Reading a two-helix binder one edit at a time

The target is a YdhG-like domain-containing protein from Bacteria.

Target sequence: MEAVKNVDAYIKKFPADIQERLRAIRTIIKNTAPDAKEMISYGMPAYKLNGKPLVYFAGYKNHIGFYATPNGHAAFQKELSAYKQGKGSVQFPLTEPLPSDLIKKIVVFRINDVTNK

Starting design, a 68-residue minibinder and the first reference: DEEEEEDVEEERRIFRLMLPALRRLLRRRRAAGGAPTEETERERAEIAFVRFVLADLWERLAKAAAEQ

Here is the predicted structure of the unmutated complex.
């Protein structure tokens, strides 16, 4: 994928059905973490709060890859067990609706993790 | 098949961006010493994220290479 400058440009490079799903997860994250800075990092949409990683996502052919950092992934392991996971990601298949409430809960947890001492 | 190849290629692209970034972050951490500051805490958080995702990508990329 060609280098992209922002999340809008990133999403536009995908087929229309994948774009819809990418916009949905983007909206969930932005609504839940309005103070997080949105950017492209490592070639994918990235969200940082206080300069620290919050959550990242990437588009794939058949799923959205979601990266909740080590703490976020560990905190929701039981809920995430319904999805295919790697060591650093969870996969939300395009054949199912995004788990909006779960994604929101993970982002809230990550906000608290980043902002608490 | 074709869908898996495209996913592997995207994962490889991300891996190629993250690995050099991790190396740079580790060099900076070594040069900065161990004192906790806002900048070193941000760097430690970034290192933890990159290590986490790289472990995931490495396993999938190694599996894909073995199947070829």
């Amino acid at each position: 994928m060609e280098a992209v400058k922002n999340v809008d440009a990133y999403i536009k490079k995908f087929p229309a059905d994948i774009q819809e799903r990418l916009r949905a997860i983007r909206t969930i994250i932005k609504n839940t973490a309005p103070d997080a800075k949105e950017m492209i990092s490592y070639g994918m949409p990235a969200y940082k709060l206080n300069g620290k990683p919050l959550v990242y996502f990437a588009g794939y052919k058949n799923h959205i890859g979601f990266y909740a950092t080590p703490n976020g992934h560990a905190a929701f392991q039981k809920e995430l067990s319904a999805y295919k996971q790697g060591k650093g990601s969870v996969q939300f298949p395009l054949t199912e609706p995004l788990p909006s409430d779960l994604i929101k809960k993970i982002v809230v947890f990550r906000i608290n993790d980043v902002t608490n001492k | 098949d074709e869908e898996e190849e495209e996913d592997v290629e995207e994962e490889r692209r991300i891996f190629r961006l993250m690995l050099p970034a991790l190396r740079r972050l580790l060099r900076r951490r070594r040069a900065a010493g161990g004192a906790p500051t806002e900048e070193t805490e941000r760097e430690r958080a970034e290192i933890a994220f990159v290590r986490f995702v790289l472990a995931d990508l490495w396993e999938r990329l190694a599996k894909a290479a073995a199947e070829q």

Both the structures and the binding outcomes described below are computed predictions; none of them has been measured.

1. What happens when two neighboring acids near the start of the binder's first helix are changed together, E6H and D7E? In the reference, binder E6 forms a salt bridge with target K61, while binder D7 packs against target Y60 and K61 and hydrogen-bonds to the backbone of K61. The double mutant is expected to hurt, so the reference stays as it is. Neither new side chain can be placed reliably, so their contacts can't be read. One likely factor is charge: histidine is a poorer partner than glutamate for a positive lysine. Since the edits come together, the share of D7E stays unknown.

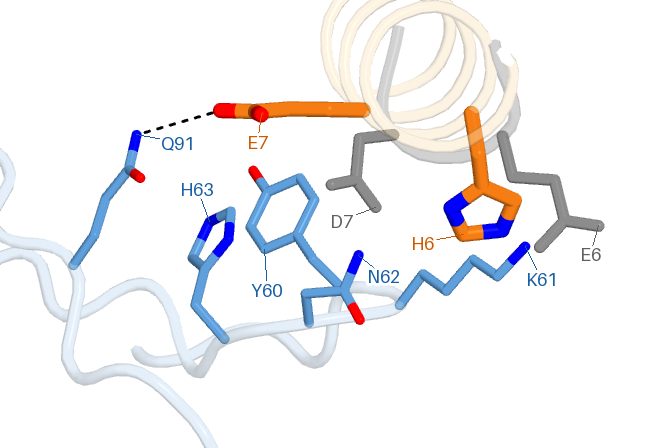
Close-up of E6H and D7E, with the old side chains gray, the new ones orange and target residues Y60, K61, N62, H63 and Q91 blue. In every panel, a dashed line is a polar contact in that particular model; some don't hold up in repeat predictions, and the text doesn't count them.

2. What if D7 alone becomes a greasy residue, D7L? The aspartate still sits over the target's 60s loop, packed against Y60 and K61 and hydrogen-bonded to the backbone of K61. This edit, too, is expected to hurt, and the reference is kept. The model gives no dependable position for L7. Leucine's side chain can't form hydrogen bonds, so the link to K61 is probably lost, and here no second edit shares the blame.

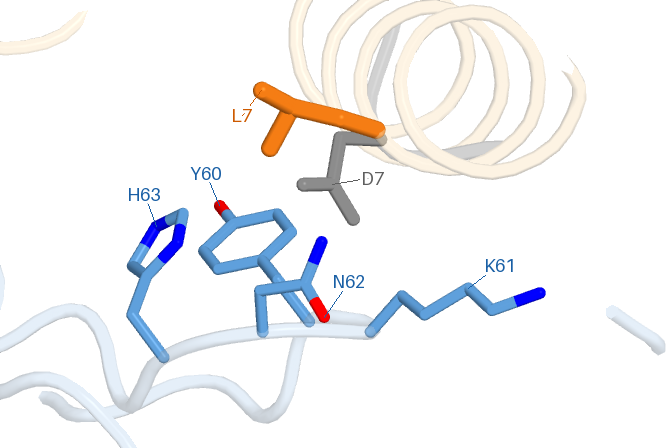
Close-up of D7L beside target residues Y60, K61, N62 and H63.

3. Can a positive side chain at the start of the second helix be swapped for a negative one, R42E? Binder R42 hydrogen-bonds to the backbone of target N50 and packs against target G51, both in a loop between two strands. The computed effect is too small to matter, and the reference doesn't change. E42 still rests against G51, but the hydrogen bond to N50 is gone. That bond seems to contribute little in this setting.

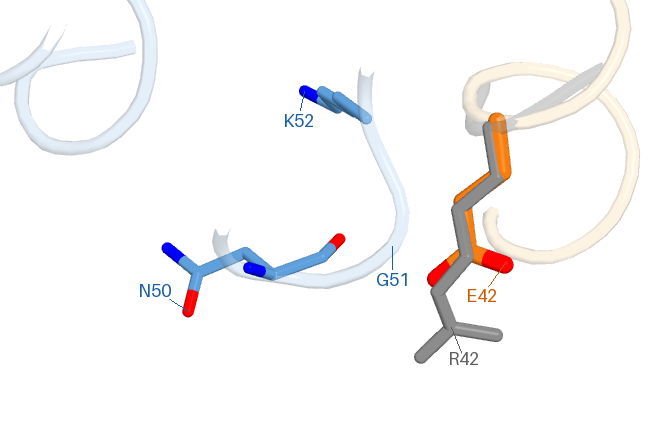
Close-up of R42E beside target residues N50, G51 and K52.

4. Next door, does it matter whether residue 41 is charged or greasy, as in E41V? Binder E41 lies at the rim of the interface and makes only glancing contact with target K52. Little change is expected, and the reference carries on unaltered. V41 grazes K52 just as lightly. A side chain that hardly meets the target probably has little influence on binding, whatever its charge.

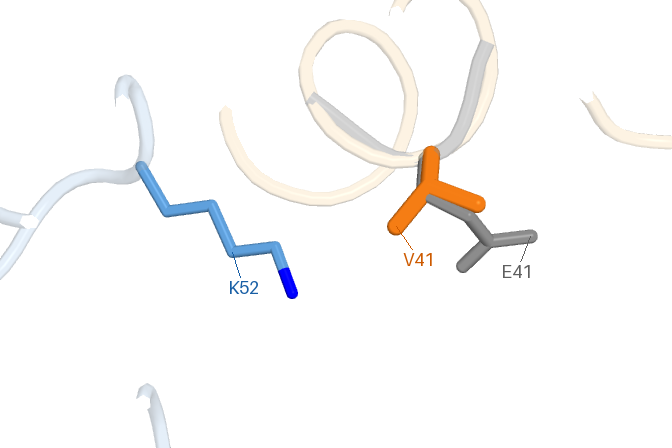
Close-up of E41V beside target residue K52.

5. Does the first helix need a negative charge at position 10, or will the neutral look-alike do, as in E10Q? Binder E10 packs against target Y60. The mutant is predicted to perform about as well as the reference, which stays in place. Q10 keeps its packing on Y60 and adds a hydrogen bond to the backbone of target G59, while binder R13 loses its hydrogen bond to the backbone of target G43. The gain and the loss may roughly cancel, and the charge itself seems dispensable.

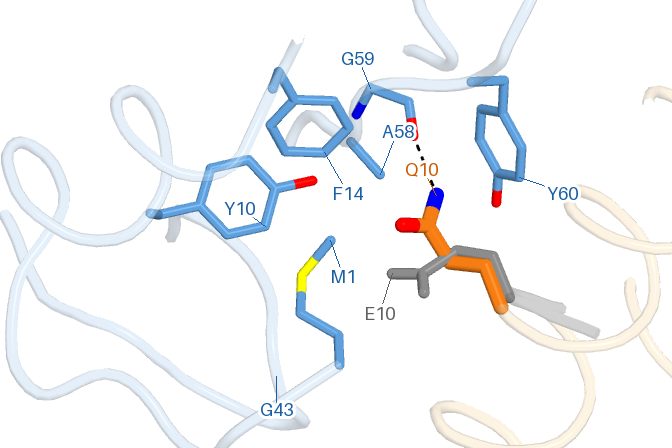
Close-up of E10Q beside target residues M1, Y10, F14, G43, A58, G59 and Y60.

6. Would an aromatic ring suit the middle of the second helix, next to a target tyrosine, as in E46F? Binder E46 does two jobs: it packs against and hydrogen-bonds to target Y42, and it forms a salt bridge with target K48. The edit is expected to hurt badly, so the reference keeps its glutamate. No trustworthy placement emerges for F46. Phenylalanine has neither the charge to pair with K48 nor a polar group to bond with Y42, which probably accounts for much of the loss.

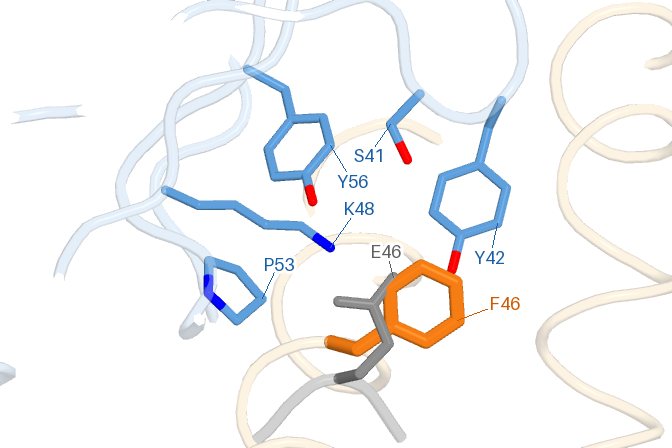
Close-up of E46F, laid onto the reference pose, beside target residues S41, Y42, K48, P53 and Y56.

7. What do a proline near the front of the first helix and a lysine in the middle of the second do together, E3P and F49K? Binder E3 packs against target K61 and hydrogen-bonds to target N62. Binder F49 is the most deeply engaged side chain, packed against target Y42, P53, Y56, Y67 and T69. Together the edits are expected to do severe harm, and the reference is retained. Neither new residue is placed with confidence. A charged lysine is a poor fit for a largely aromatic pocket, which may be part of the reason, but the pair can't be split.

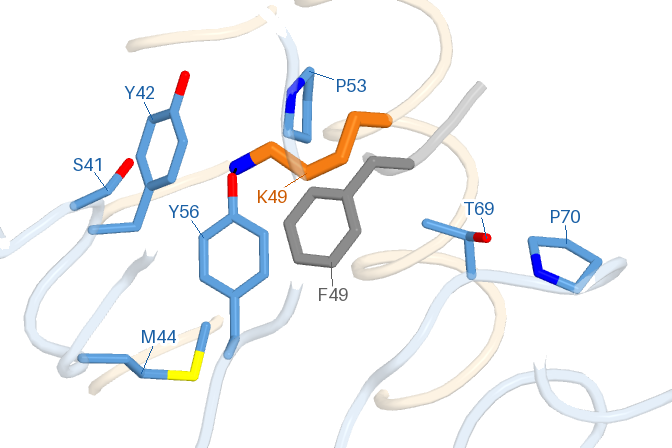
Close-up of F49K beside target residues S41, Y42, M44, P53, Y56, T69 and P70.

8. Position 11 of the first helix also faces target Y60, so what does trading its charge for a long greasy side chain do, as in E11M? Binder E11 packs against Y60 and makes no other contact. The edit is expected to help, and this mutant becomes the new reference. M11 still packs against Y60. Elsewhere, R13 now packs against target G43, while F49 lets go of target Y42. Methionine's nonpolar chain is probably a better match for the tyrosine ring than a charged glutamate.

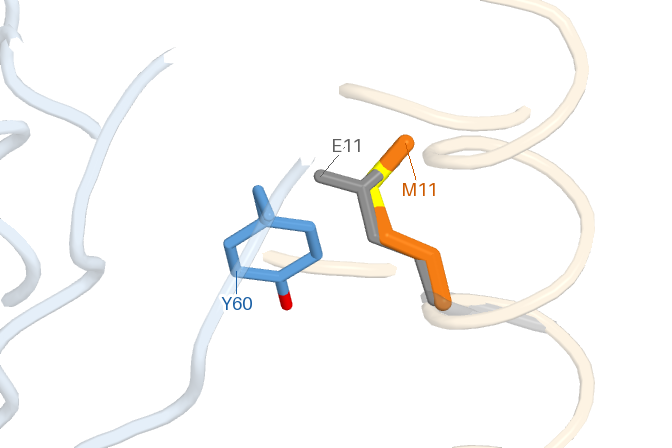
Close-up of E11M beside target residue Y60.

9. What if position 7 loses its charge but stays polar, while an arginine near the far end of the second helix becomes aromatic: D7N and R60F? Binder D7 packs against target Y60 and K61 and hydrogen-bonds to the backbone of K61; binder R60 hydrogen-bonds to target H63 in this reference. The pair is expected to help a great deal, and it is carried forward as the new reference. N7 keeps the K61 backbone bond and the packing on Y60, and gains a hydrogen bond to target N62. F60 packs against target Q85. Nearby, E6 now packs against K61 and F49 regains Y42, while F52 gives up target T69 and G88. Asparagine's extra hydrogen bond may contribute, but nothing here separates it from R60F.

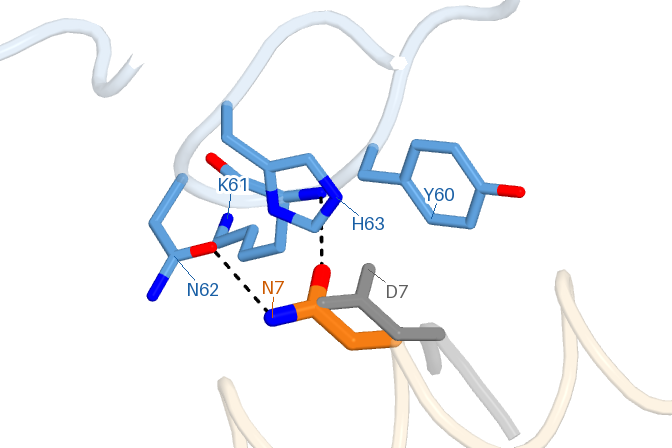
Close-up of D7N beside target residues Y60, K61, N62 and H63.

10. What comes of reversing a charge that faces away from the target while trimming a large ring that touches it, E9R and F52V? Binder E9, in the first helix, has no steady target contact. Binder F52, in the second, packs against target P70 and K87. Again the computed result favors the edits: they are expected to help, and the mutant replaces the reference. R9 still has no steady contact, whereas V52 keeps P70 and K87 and adds target G88. The smaller valine may fit more closely against this surface, though E9R could also play a part.

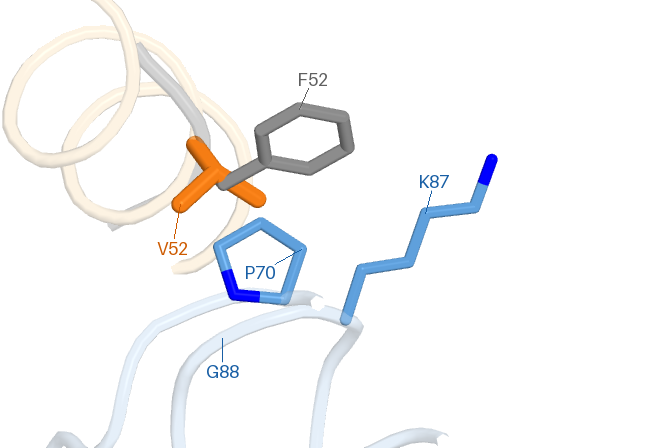
Close-up of F52V beside target residues P70, K87 and G88.

11. Can both helices take on a bulkier aromatic residue at once, M18F and D56Y? Binder M18 packs against target Y42. Binder D56 is a hub for the target's glycine-rich loop: it packs against G86 and S89, and hydrogen-bonds to S89 and to the backbones of K87, G88 and S89. A large loss is expected, so the reference remains. Neither new side chain has a dependable placement. Tyrosine is much larger than aspartate and lacks its charge, so it probably can't replace that bonding network; how much M18F adds is unknown.

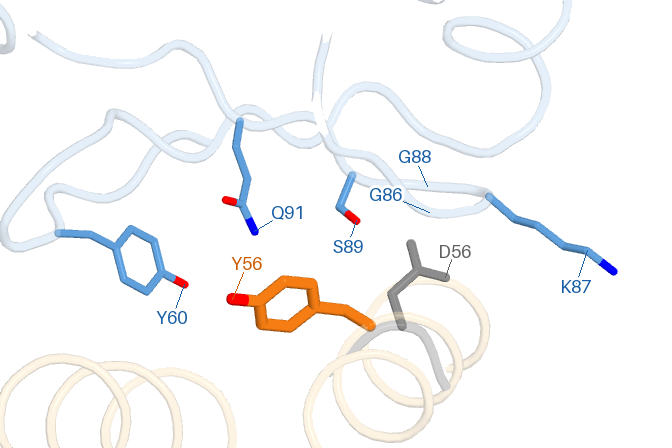
Close-up of D56Y, laid onto the reference pose, beside target residues Y60, G86, K87, G88, S89 and Q91.

12. What happens when one first-helix side chain shrinks and another grows, E10D and L17F? Binder E10 packs against target Y60, and binder L17 against target Y42. The double mutant is expected to hurt badly, and the reference holds. Yet D10 still touches Y60, and F17 touches Y42 and also G43. The losses are next door: N7 trades its packing on Y60 for a bond to the backbone of N62, and R13 loses both its packing on G43 and its hydrogen bond to that residue's backbone. Phenylalanine's bulk may disturb this neighborhood, but these contacts don't fully explain so large a drop.

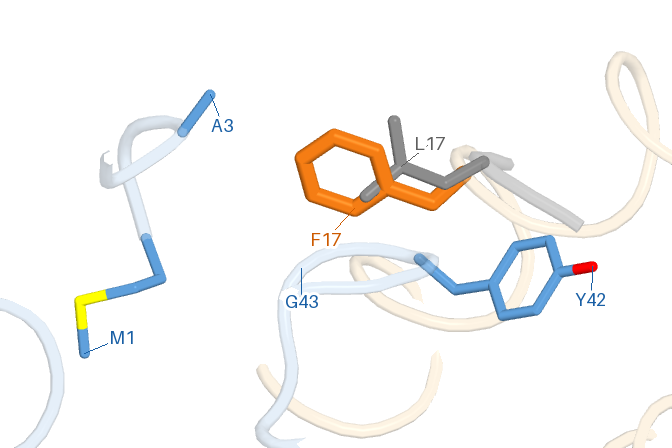
Close-up of L17F beside target residues M1, A3, Y42 and G43.

13. How sensitive is the interface to swaps between similar greasy side chains, M18L and V53I? Binder M18 packs against target Y42, and binder V53, in the second helix, against target Y67. The pair is expected to hurt, so neither edit is kept. Both new residues hold the same contacts as the old ones. F49 gains target T69, and V52 loses G88. Slight differences in shape may matter here, but the contacts offer no clear explanation.

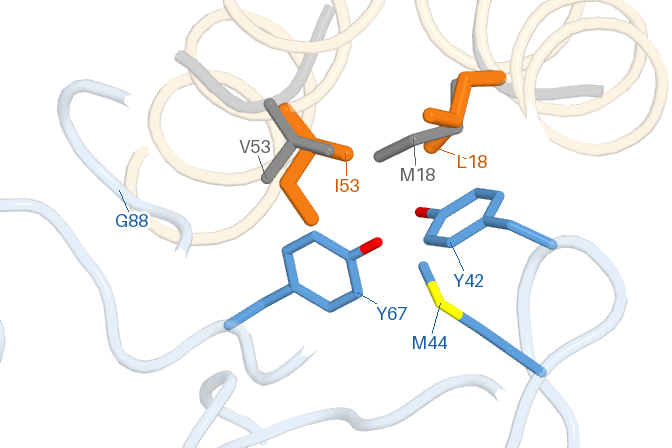
Close-up of M18L and V53I beside target residues Y42, M44, Y67 and G88.

14. Does a lysine near the end of the second helix earn its place, or can it lose its charge, as in K63Q? Binder K63 has no steady contact with the target. The mutant is expected to be neither better nor worse in any meaningful way, and the reference is unchanged. Q63 merely brushes target K84. With so little contact before or after, a small effect is unsurprising.

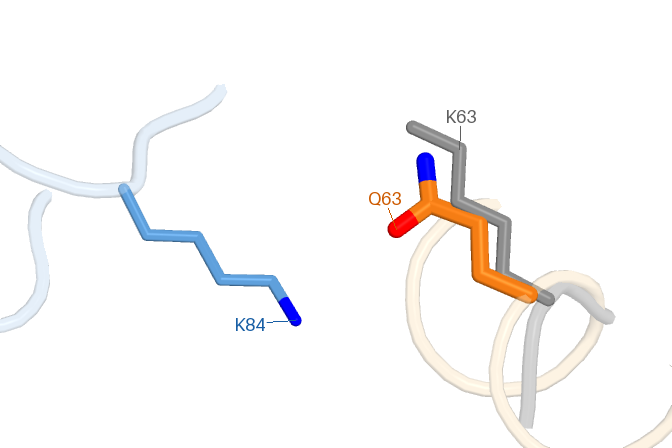
Close-up of K63Q beside target residue K84.

15. What if the first helix swaps a charged residue for a greasy one, and a greasy one for a charged one: R13M and L17K? Binder R13 packs against target M1 and G43 and hydrogen-bonds to the backbone of G43. Binder L17 packs against target Y42. This exchange is expected to hurt, and the reference stays. M13 keeps only M1, while K17 touches Y42 and G43; V52 also loses G88. Methionine can't replace arginine's hydrogen bond, which may be one cause, though L17K could be another.

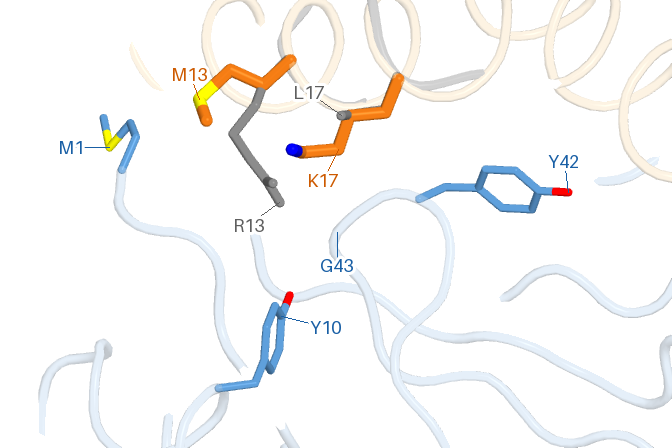
Close-up of R13M and L17K beside target residues M1, Y10, Y42 and G43.

16. Would more aromatic surface help in both helices, E10Y and F49W? Binder E10 packs against target Y60, while binder F49 packs against target Y42, P53, Y56 and Y67. Severe harm is expected, and the reference is not replaced. Binder Y10 keeps Y60 and even hydrogen-bonds to the target's own Y10. W49 holds Y42, P53 and Y56 but exchanges Y67 for T69. R13 loses its contacts with G43, and V52 loses G88. Tryptophan may simply be too large for the space phenylalanine fills, but the edits can't be told apart.

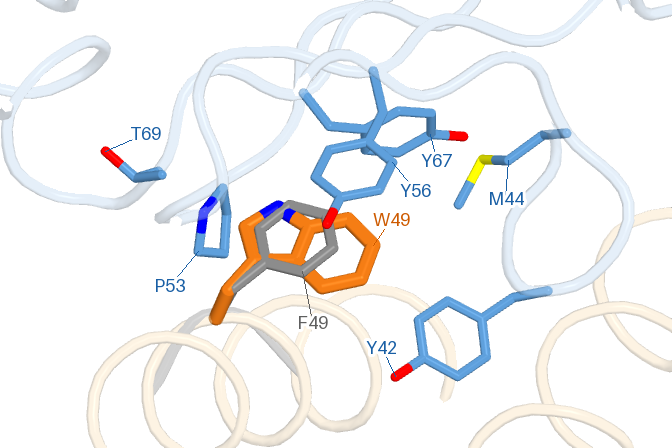
Close-up of F49W beside target residues Y42, M44, P53, Y56, Y67 and T69.

17. Finally, what do two modest changes do in the greasy middle of the interface, I14M and V53T? Binder I14 packs against target M44, and binder V53 against target Y67. The double mutant is expected to hurt, so the reference stands. M14 still meets M44 and T53 still meets Y67, but packing is lost elsewhere: R13 from G43, V52 from G88 and D56 from S89. Threonine is more polar than valine, which may suit Y67 less well, though I14M may be equally responsible.

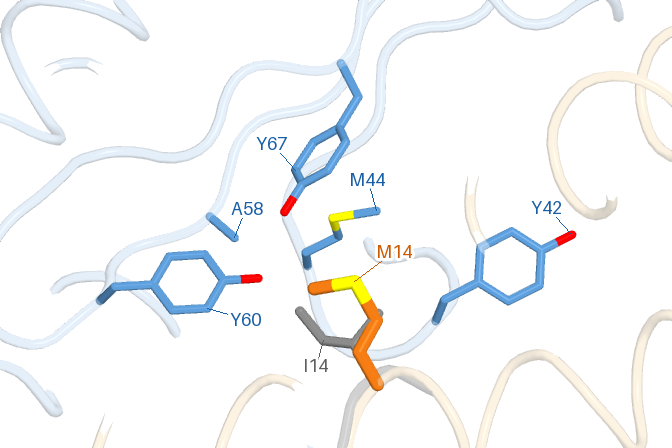
Close-up of I14M beside target residues Y42, M44, A58, Y60 and Y67.

The best design overall is therefore the reference set by mutant 10. It carries D7N, E9R, E11M, F52V and R60F, and is predicted to be far better than the starting design.

Final design: DEEEEENVREMRRIFRLMLPALRRLLRRRRAAGGAPTEETERERAEIAFVRVVLADLWEFLAKAAAEQ

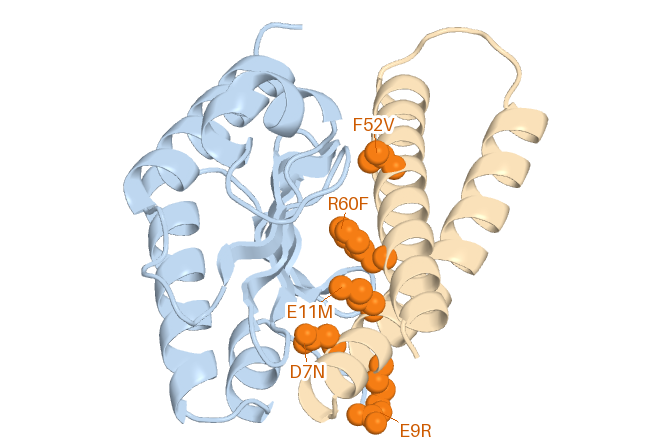
The whole final complex, with the target pale blue, the binder pale orange and the side chains that differ from the start shown as orange spheres.

What does this target want from a binder? At its 60s loop, the predictions favor a polar residue at binder position 7 that can hydrogen-bond to K61 and N62: leucine alone is expected to hurt, while asparagine appears in a much improved pair. An acid at position 6 suits K61. Against Y60, methionine at position 11 is the clearest gain, because it was tested alone; position 10 tolerates glutamine.

Around Y42, the predictions favor keeping L17 and M18, and above all E46, whose loss is costly by itself. F49 fills the aromatic pocket, and both lysine and tryptophan there belong to badly weakened pairs. V53 against Y67 and I14 against M44 also look best left alone, though they too were changed only in pairs.

At the glycine-rich loop, D56 supplies hydrogen bonds worth protecting, and a compact valine at position 52 looks suitable. F60 may help against Q85, but its share is unproven. R13, which holds G43, is another residue to keep.

Positions 41, 42 and 63 appear forgiving, so they are reasonable places to adjust other properties. The main things to avoid are giving up charge pairs or hydrogen bonds for grease, and forcing extra bulk into places that are already well filled.